The starting design is a 114-residue nanobody, modelled against a DUF2442 domain-containing protein from an unclassified Lacihabitans (the target sequence may be just one domain of that protein). All structures and binding effects here are computed predictions, so none should be taken as an experimental result.

Target sequence: MLKINKIINIEPFQITGIFNDGQIKKLDIFPIIQNHIHHKGVKNLLNESVFNNAQLGVFGEIFWSKIVESNDNHLMDYDISPEYFYNNGENVDS

Starting nanobody: QVQLVESGGGLVQAEGSLRLSCLVSGDLFSLNALGWYRQAPGKQREFVARIDSGGSTDYADSVRGRFTISKDNSKKTLYLQMGSLQPEDTAVYYCRLMYAWSYWGQGTQVTVSS

This is the structural model for those sequences.
């Protein structure tokens, strides 16, 4: 199962992670945030202190807690799957 | 916009089988993990099965050996083959695509009678 084992660097708005296969990938998350900017709360990820709070989830995803507000006012996490990160990130030590 | 539409639910006798389908619209199907979750009345939504972009699978212990997750990239469809069904498998089954806040389908009801 493809997973991010560790976040090794966060530089808004880029994250570098080590995968369970040993690959190191760096992903620019700014275009992803911009594509979702119309959803309530997503613009808060453009705040550097909020972005720097990125976490690893139990399935090896990257997530930010309580970012997206649903239409019924529930706060939901914003996440990036390990597969998306792997397939769209650039190799750092290839 | 990504949409997930489940189908294949219904009423089935104990020890029976069902196959659930989830049609995923959009370009994210082949690049992301996909999964099945379920929620029985009065319970929290629980993990059932997951498949990653490379085809590796994981299952909850309660369904391991009885359920099989699979996908068809050309049809953008996720499947759950459910065998040896028991009344405790009764739930609404949801498919999930893990991207952004995780896209969810609206669910399909599975009811297993004794």

Residues are numbered sequentially along each chain, without an antibody numbering scheme. The nanobody sits on two neighbouring patches. At one, its framework residue Phe47 and CDR2 residue Arg50 rest against the target's Phe59, while Arg50 and Ser56 lie against the target's Met1. Arg50 also forms a salt bridge with the target's Glu83, which has the binder's like-charged Asp52 close by.

CDR3 covers the other patch. Its Tyr99 packs against the target's Tyr84, its Trp101 meets the target's His36, His39, Val68 and Tyr78, and its Ser102 hydrogen-bonds to the target's Asp79. Each variant is built from the best design so far, the incumbent, and compared with it. All substitutions are in the nanobody.

Do A100G and S102N together make this a better binder?

Result: No, a worse one, by prediction. In CDR3, Ala100 only grazes the target's His36, Tyr78 and Asp79, and Ser102 holds the hydrogen bond to Asp79. The variant has no reliable pose, so its contacts are unknown. Glycine may loosen the loop, or asparagine may be too long for the serine's bond, but the pair cannot be separated.

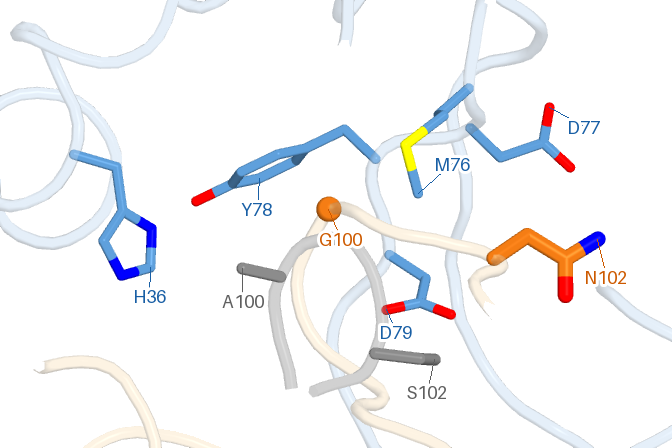
A100G and S102N near the target's His36, Tyr78 and Asp79, with old side chains in gray, new ones in orange and target residues in blue. These views use one predicted model apiece and draw its polar contacts as dashes; the text counts only contacts that most of the models share.

Up, down or flat: predicted binding after A100D?

Result: Down. The model cannot place this variant with confidence. The substitution puts a negative charge where alanine brushes the target's His36, Tyr78 and Asp79. Repulsion from Asp79 is conceivable with the loop as it sits in this design, though light contacts say little about the cause.

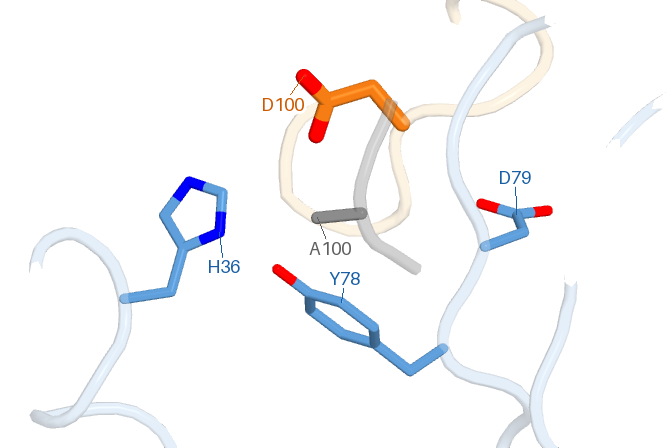
A100D with the target's His36, Tyr78 and Asp79.

If a variant with A33V and Y103T were built, would it beat the incumbent?

Result: Probably not; it is predicted to fall short. Ala33 in CDR1 sits at the edge of the target's Glu83, and Tyr103 in CDR3 just reaches the target's His36. No dependable pose emerges. Valine offers a carboxylate no polar partner and threonine lacks tyrosine's reach, so either could be responsible.

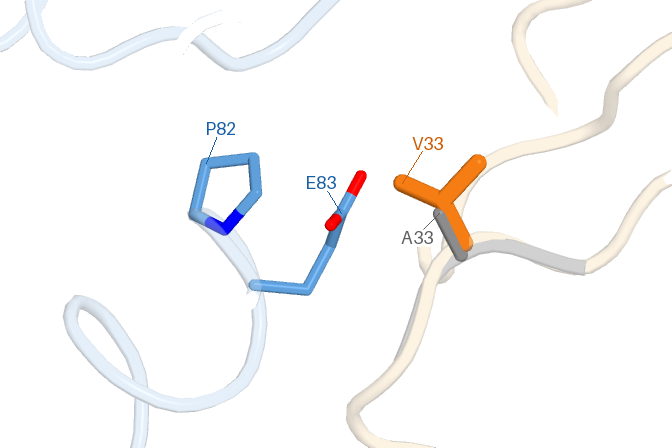
A33V beside the target's Pro82 and Glu83.

True or false: relative to the incumbent, W101M would favor binding.

Result: True, and the predicted gain is large. Met101 keeps the tryptophan's packing against the target's His36, His39 and Tyr78, while giving up Val68. Elsewhere, the binder's Tyr103 gains a hydrogen bond to His36, and its framework Trp104 settles against the target's Met76. A slim, flexible side chain probably fills this aromatic-lined site while letting the rest of the loop seat better than a rigid indole does. The W101M variant becomes the incumbent.

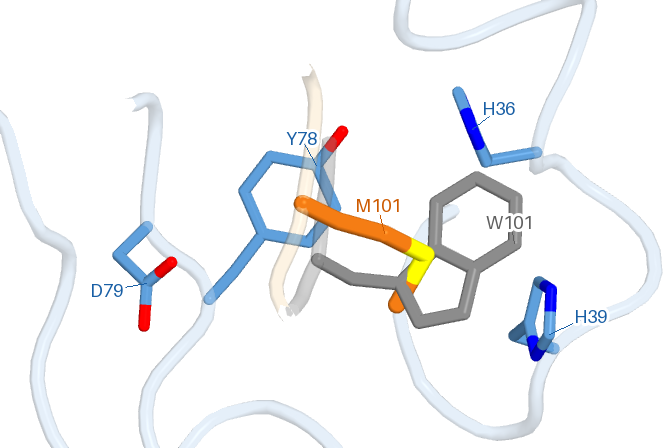
W101M among the target's His36, His39, Tyr78 and Asp79.

Does M101H damage binding to the target?

Result: It does; predicted binding suffers badly. Methionine's packing against the target's His36, His39 and Tyr78 gives way to an uncertain pose. Histidine is rigid like tryptophan but more polar, which suggests that this site prefers a pliable, nonpolar chain to a ring.

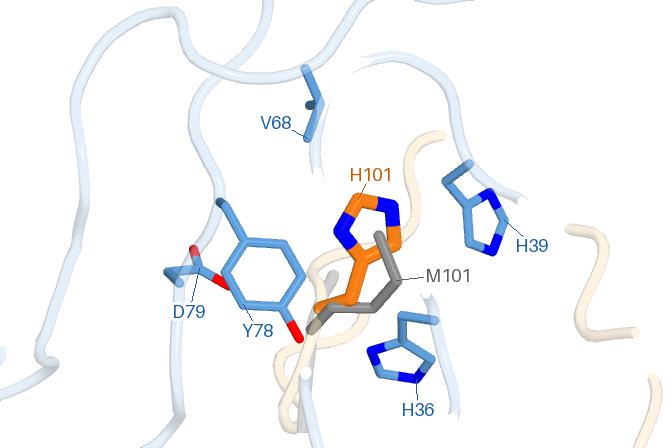
M101H with the target's His36, His39, Val68 and Tyr78.

Do M101V and S102K make the nanobody a better binder?

Result: No, the model rates it far worse and finds no convincing pose. In the incumbent, Met101 fills its aromatic site and Ser102 bonds to the target's Asp79 through both backbone and side chain. Valine may be too short for the first job. Lysine complements Asp79 in charge but may be too long for the second. Neither is tested alone.

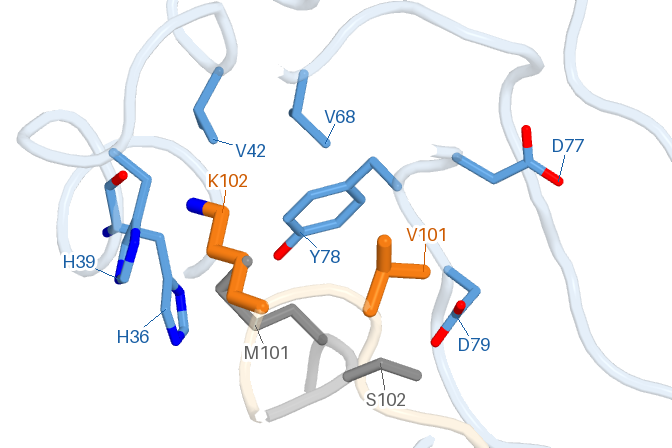
M101V and S102K near the target's His36, His39, Tyr78 and Asp79.

Is predicted binding up, down or flat after N32D?

Result: Down, sharply. Asn32 in CDR1 has no stable contact with the target, and the variant cannot be placed reliably, so contacts do not explain the loss. One possibility is that the added negative charge sits poorly near the target's Glu83.

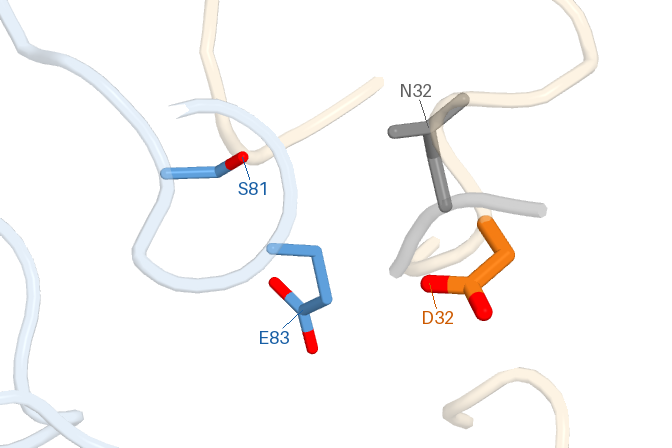
N32D near the target's Ser81 and Glu83.

Would a variant carrying R96S and Y99I outdo the incumbent?

Result: Probably not; it is expected to fall far short. Both positions are in CDR3. In the incumbent, Arg96 forms a salt bridge with the target's Asp79, while Tyr99 packs against the target's Tyr84 and uses its backbone to hydrogen-bond with the target's Ser81. The variant removes both the charge and the ring and has no trustworthy pose, leaving the cause open between them.

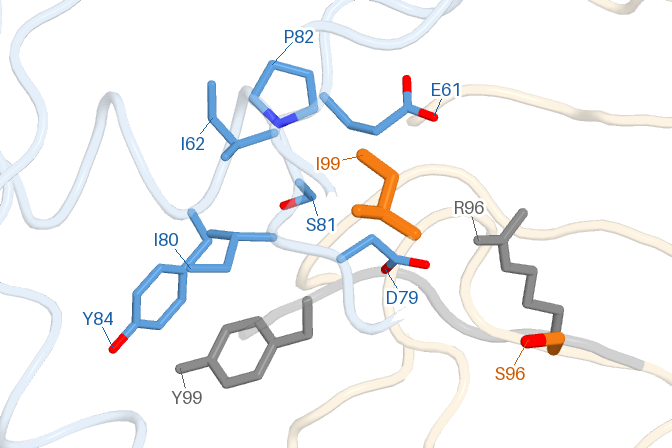
R96S and Y99I with the target's Asp79, Ser81 and Tyr84.

True or false: A100P would favor binding over the incumbent.

Result: False; it is predicted to disfavor binding strongly. By now Ala100 packs against the target's Tyr84 and makes a backbone hydrogen bond to the target's Tyr78. Proline has no backbone NH and restricts the loop's shape, either of which could disturb that arrangement. The model settles on no clear pose.

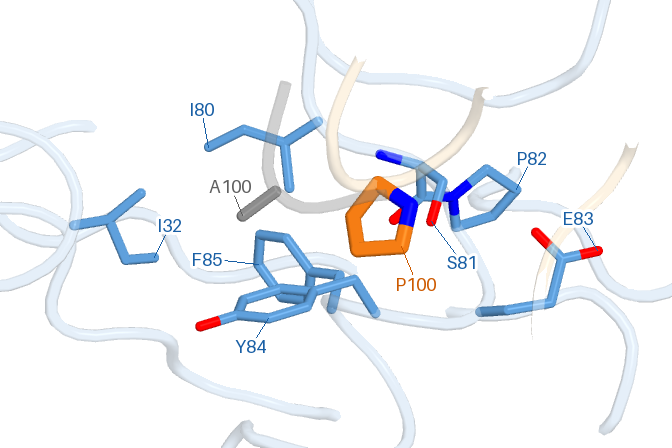
A100P near the target's Ile32, Ser81 and Tyr84.

Do D52E and Y103S harm binding?

Result: They do; modelled binding suffers heavily, and the pose becomes uncertain. Asp52 in CDR2 only skims the target's Met1, whereas Tyr103 hydrogen-bonds to the target's His36. Serine keeps a hydroxyl but probably cannot span that distance. The longer acid at position 52 may also contribute.

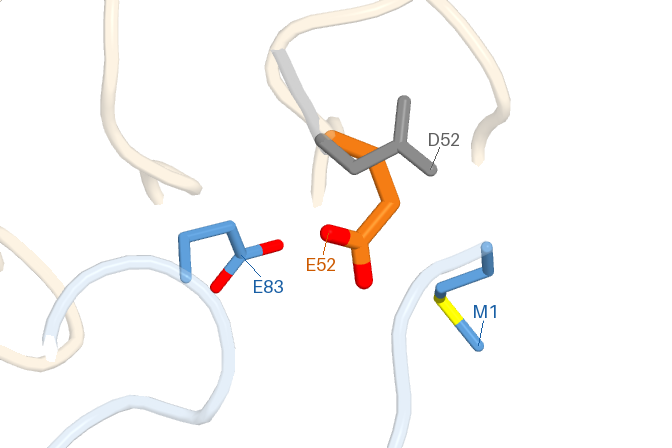
D52E beside the target's Met1 and Glu83.

Do D58Y and R96N make this a better binder?

Result: Yes, the model says they do. In CDR2, Asp58 makes only glancing contact with the target's Phe59, but Tyr58 packs against both Phe59 and Met1. An aromatic ring is a natural match for that nonpolar patch. Asn96 gives up the salt bridge to the target's Asp79 and makes no lasting contact of its own. Meanwhile, the binder's Ser53 gains a hydrogen bond to the target's Glu83, and its Met98 packs against the target's Asp79 and Ile80.

The credit cannot be divided, but the salt bridge appears dispensable in this setting. Both substitutions pass into the new incumbent.

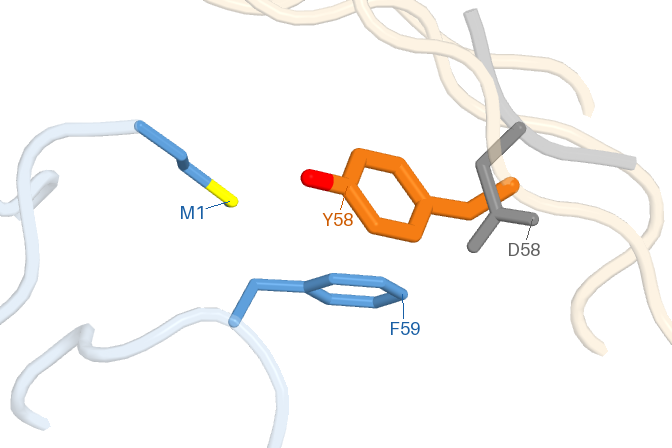
D58Y against the target's Met1 and Phe59.

Up, down or flat: where does predicted binding go with R50L and Y103H?

Result: Down, by a lot. Arg50 lies against the target's Phe59, and Tyr103 supplies the hydrogen bond to the target's His36. Leucine is nonpolar but lacks arginine's long chain and flat, charged tip, which suit an aromatic face. Histidine has less reach than tyrosine. With no firm pose for the variant, either explanation remains possible.

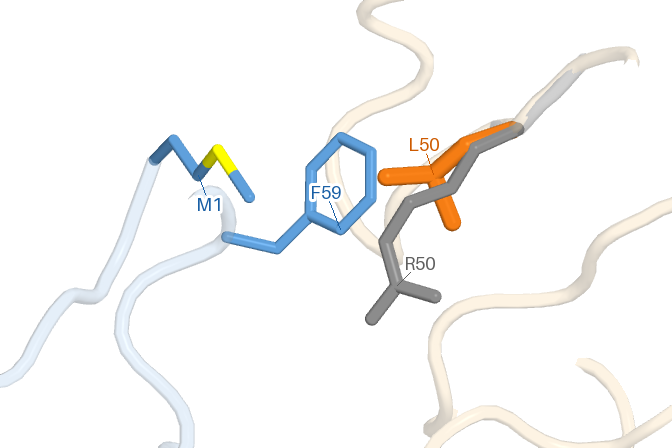
R50L next to the target's Met1 and Phe59.

If the Y99I variant were built, would it beat the incumbent?

Result: Probably not; the prediction puts it far behind. Tyr99 packs against the target's Tyr84 and pairs backbone to backbone with the target's Ser81, while the isoleucine variant finds no assured pose. Isoleucine has the same backbone groups, so the likely problem is exchanging a flat ring for a branched side chain. This could also account for the earlier loss with R96S and Y99I.

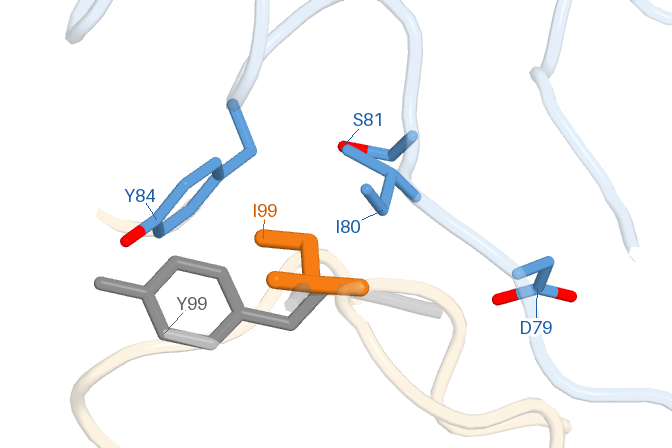
Y99I with the target's Asp79, Ile80, Ser81 and Tyr84.

True or false: A33N and A100D together would favor binding.

Result: True, according to the model. Where Ala33 hardly reached the target's Glu83, Asn33 packs against it and donates a hydrogen bond, and the binder's Ser53 adds a backbone bond to the same glutamate. Asp100 keeps alanine's contacts with the target's Tyr78 and Tyr84, and now also packs against and hydrogen-bonds to the target's His36. The binder's Tyr103 loses its own bond to His36, and Met101 loses a contact with the target's Val68 that was present in the incumbent's model.

A100D alone scored worse in the starting design. Perhaps the intervening substitutions seat the loop so that the acid can use His36, or perhaps Asn33 carries the gain. Both substitutions are kept in the new incumbent.

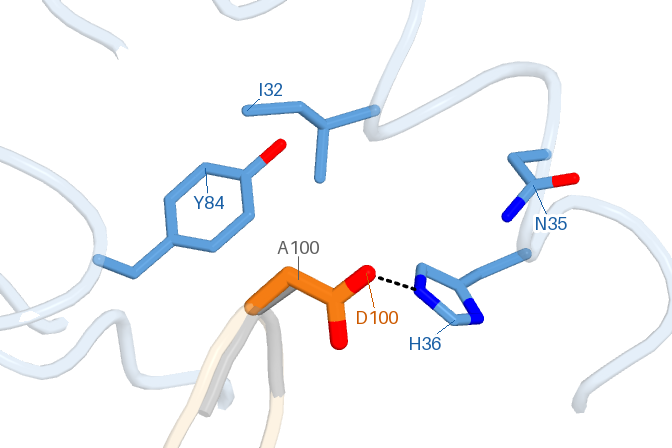
A100D among the target's Ile32, Asn35, His36 and Tyr84.

Do Y58Q and D100W damage binding?

Result: They do; the computed loss is large, with no credible pose. Glutamine removes the ring that lies against the target's Phe59. Tryptophan removes the carboxylate that bonds to the target's His36, and may crowd the space between His36 and Tyr84. Their separate costs are unknown.

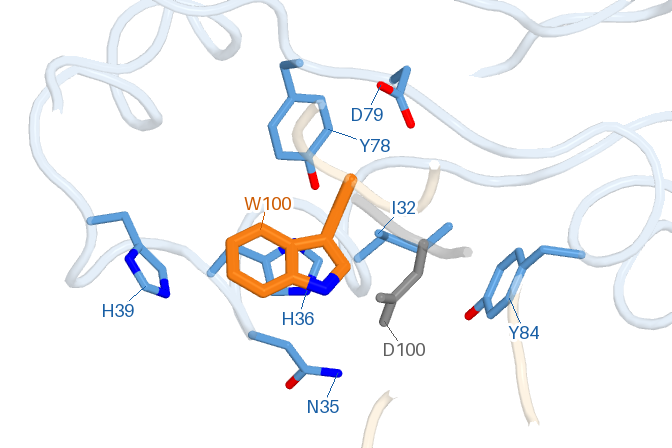
D100W with the target's His36, Tyr78 and Tyr84.

Do D52E and Y103F make a better binder?

Result: No, a worse one in the model. Both positions go from faint contact to real packing, Glu52 against the target's Met1 and Phe103 against the target's His36, and the binder's Asp100 picks up the target's Ile32. However, the binder's Ser53 loses its hydrogen bonds and packing with the target's Glu83. The longer acid next door may push Glu83 away, though Y103F cannot be excluded. The extra packing seems not to repay the lost polar contacts.

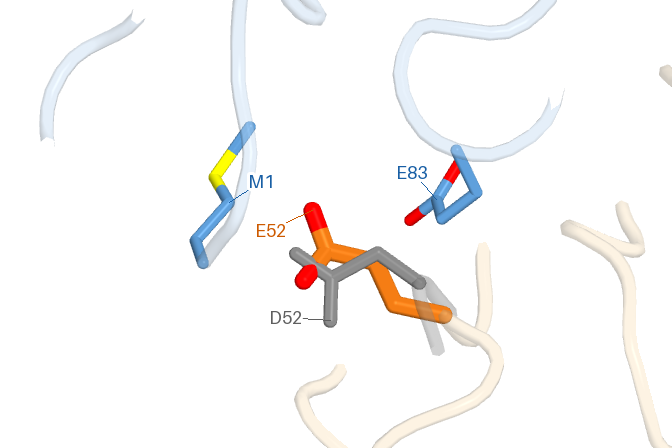
D52E with the target's Met1 and Glu83.

The best design overall carries A33N, D58Y, R96N, A100D and W101M. It is predicted to bind far better than the starting nanobody, with a confidently modelled interface.

Final nanobody: QVQLVESGGGLVQAEGSLRLSCLVSGDLFSLNNLGWYRQAPGKQREFVARIDSGGSTYYADSVRGRFTISKDNSKKTLYLQMGSLQPEDTAVYYCNLMYDMSYWGQGTQVTVSS

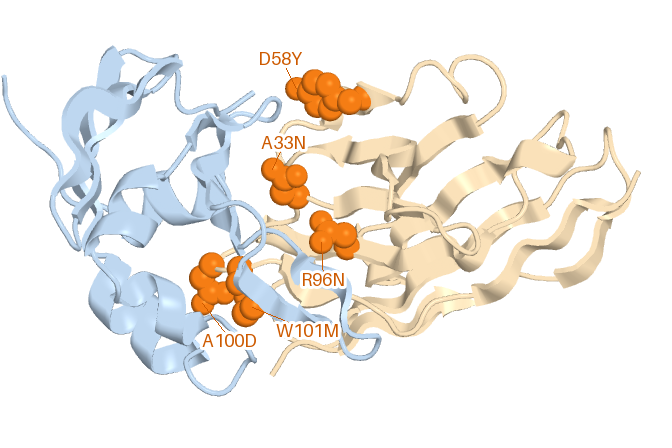
The final complex, with the target in pale blue, the nanobody in pale orange and side chains that differ from the start as orange spheres.

For this target, the predictions favor a CDR3 that hydrogen-bonds through its backbone to the target's Tyr78, Asp79 and Ser81. In the binder, that goes with tyrosine at 99 against the target's Tyr84 and flexible, nonpolar methionine at 101 among the target's His36, His39 and Tyr78, the clearest single gain. The binder's Met98 lies along the target's Glu61 and Asp79 to Ser81, and its small, polar Ser102 bonds to Asp79. Aspartate at 100 can engage His36, but is favored only alongside the other retained substitutions.

Beyond CDR3, the models favor neutral hydrogen-bond donors, Asn33 and Ser53, at the target's Glu83, and the flat faces of Phe47, Arg50 and Tyr58 around the target's Phe59. The framework helps too, with Arg45 and Trp104 on the target's Met76 and Gln39 bonded to the target's His74.

The predictions argue against proline at binder position 100, isoleucine at 99, histidine or a return to tryptophan at 101, and aspartate at 32. Glutamate at 52 and replacements for Ser102 or Tyr103 also merit caution, although those lose only in pairs and their individual effects remain uncertain.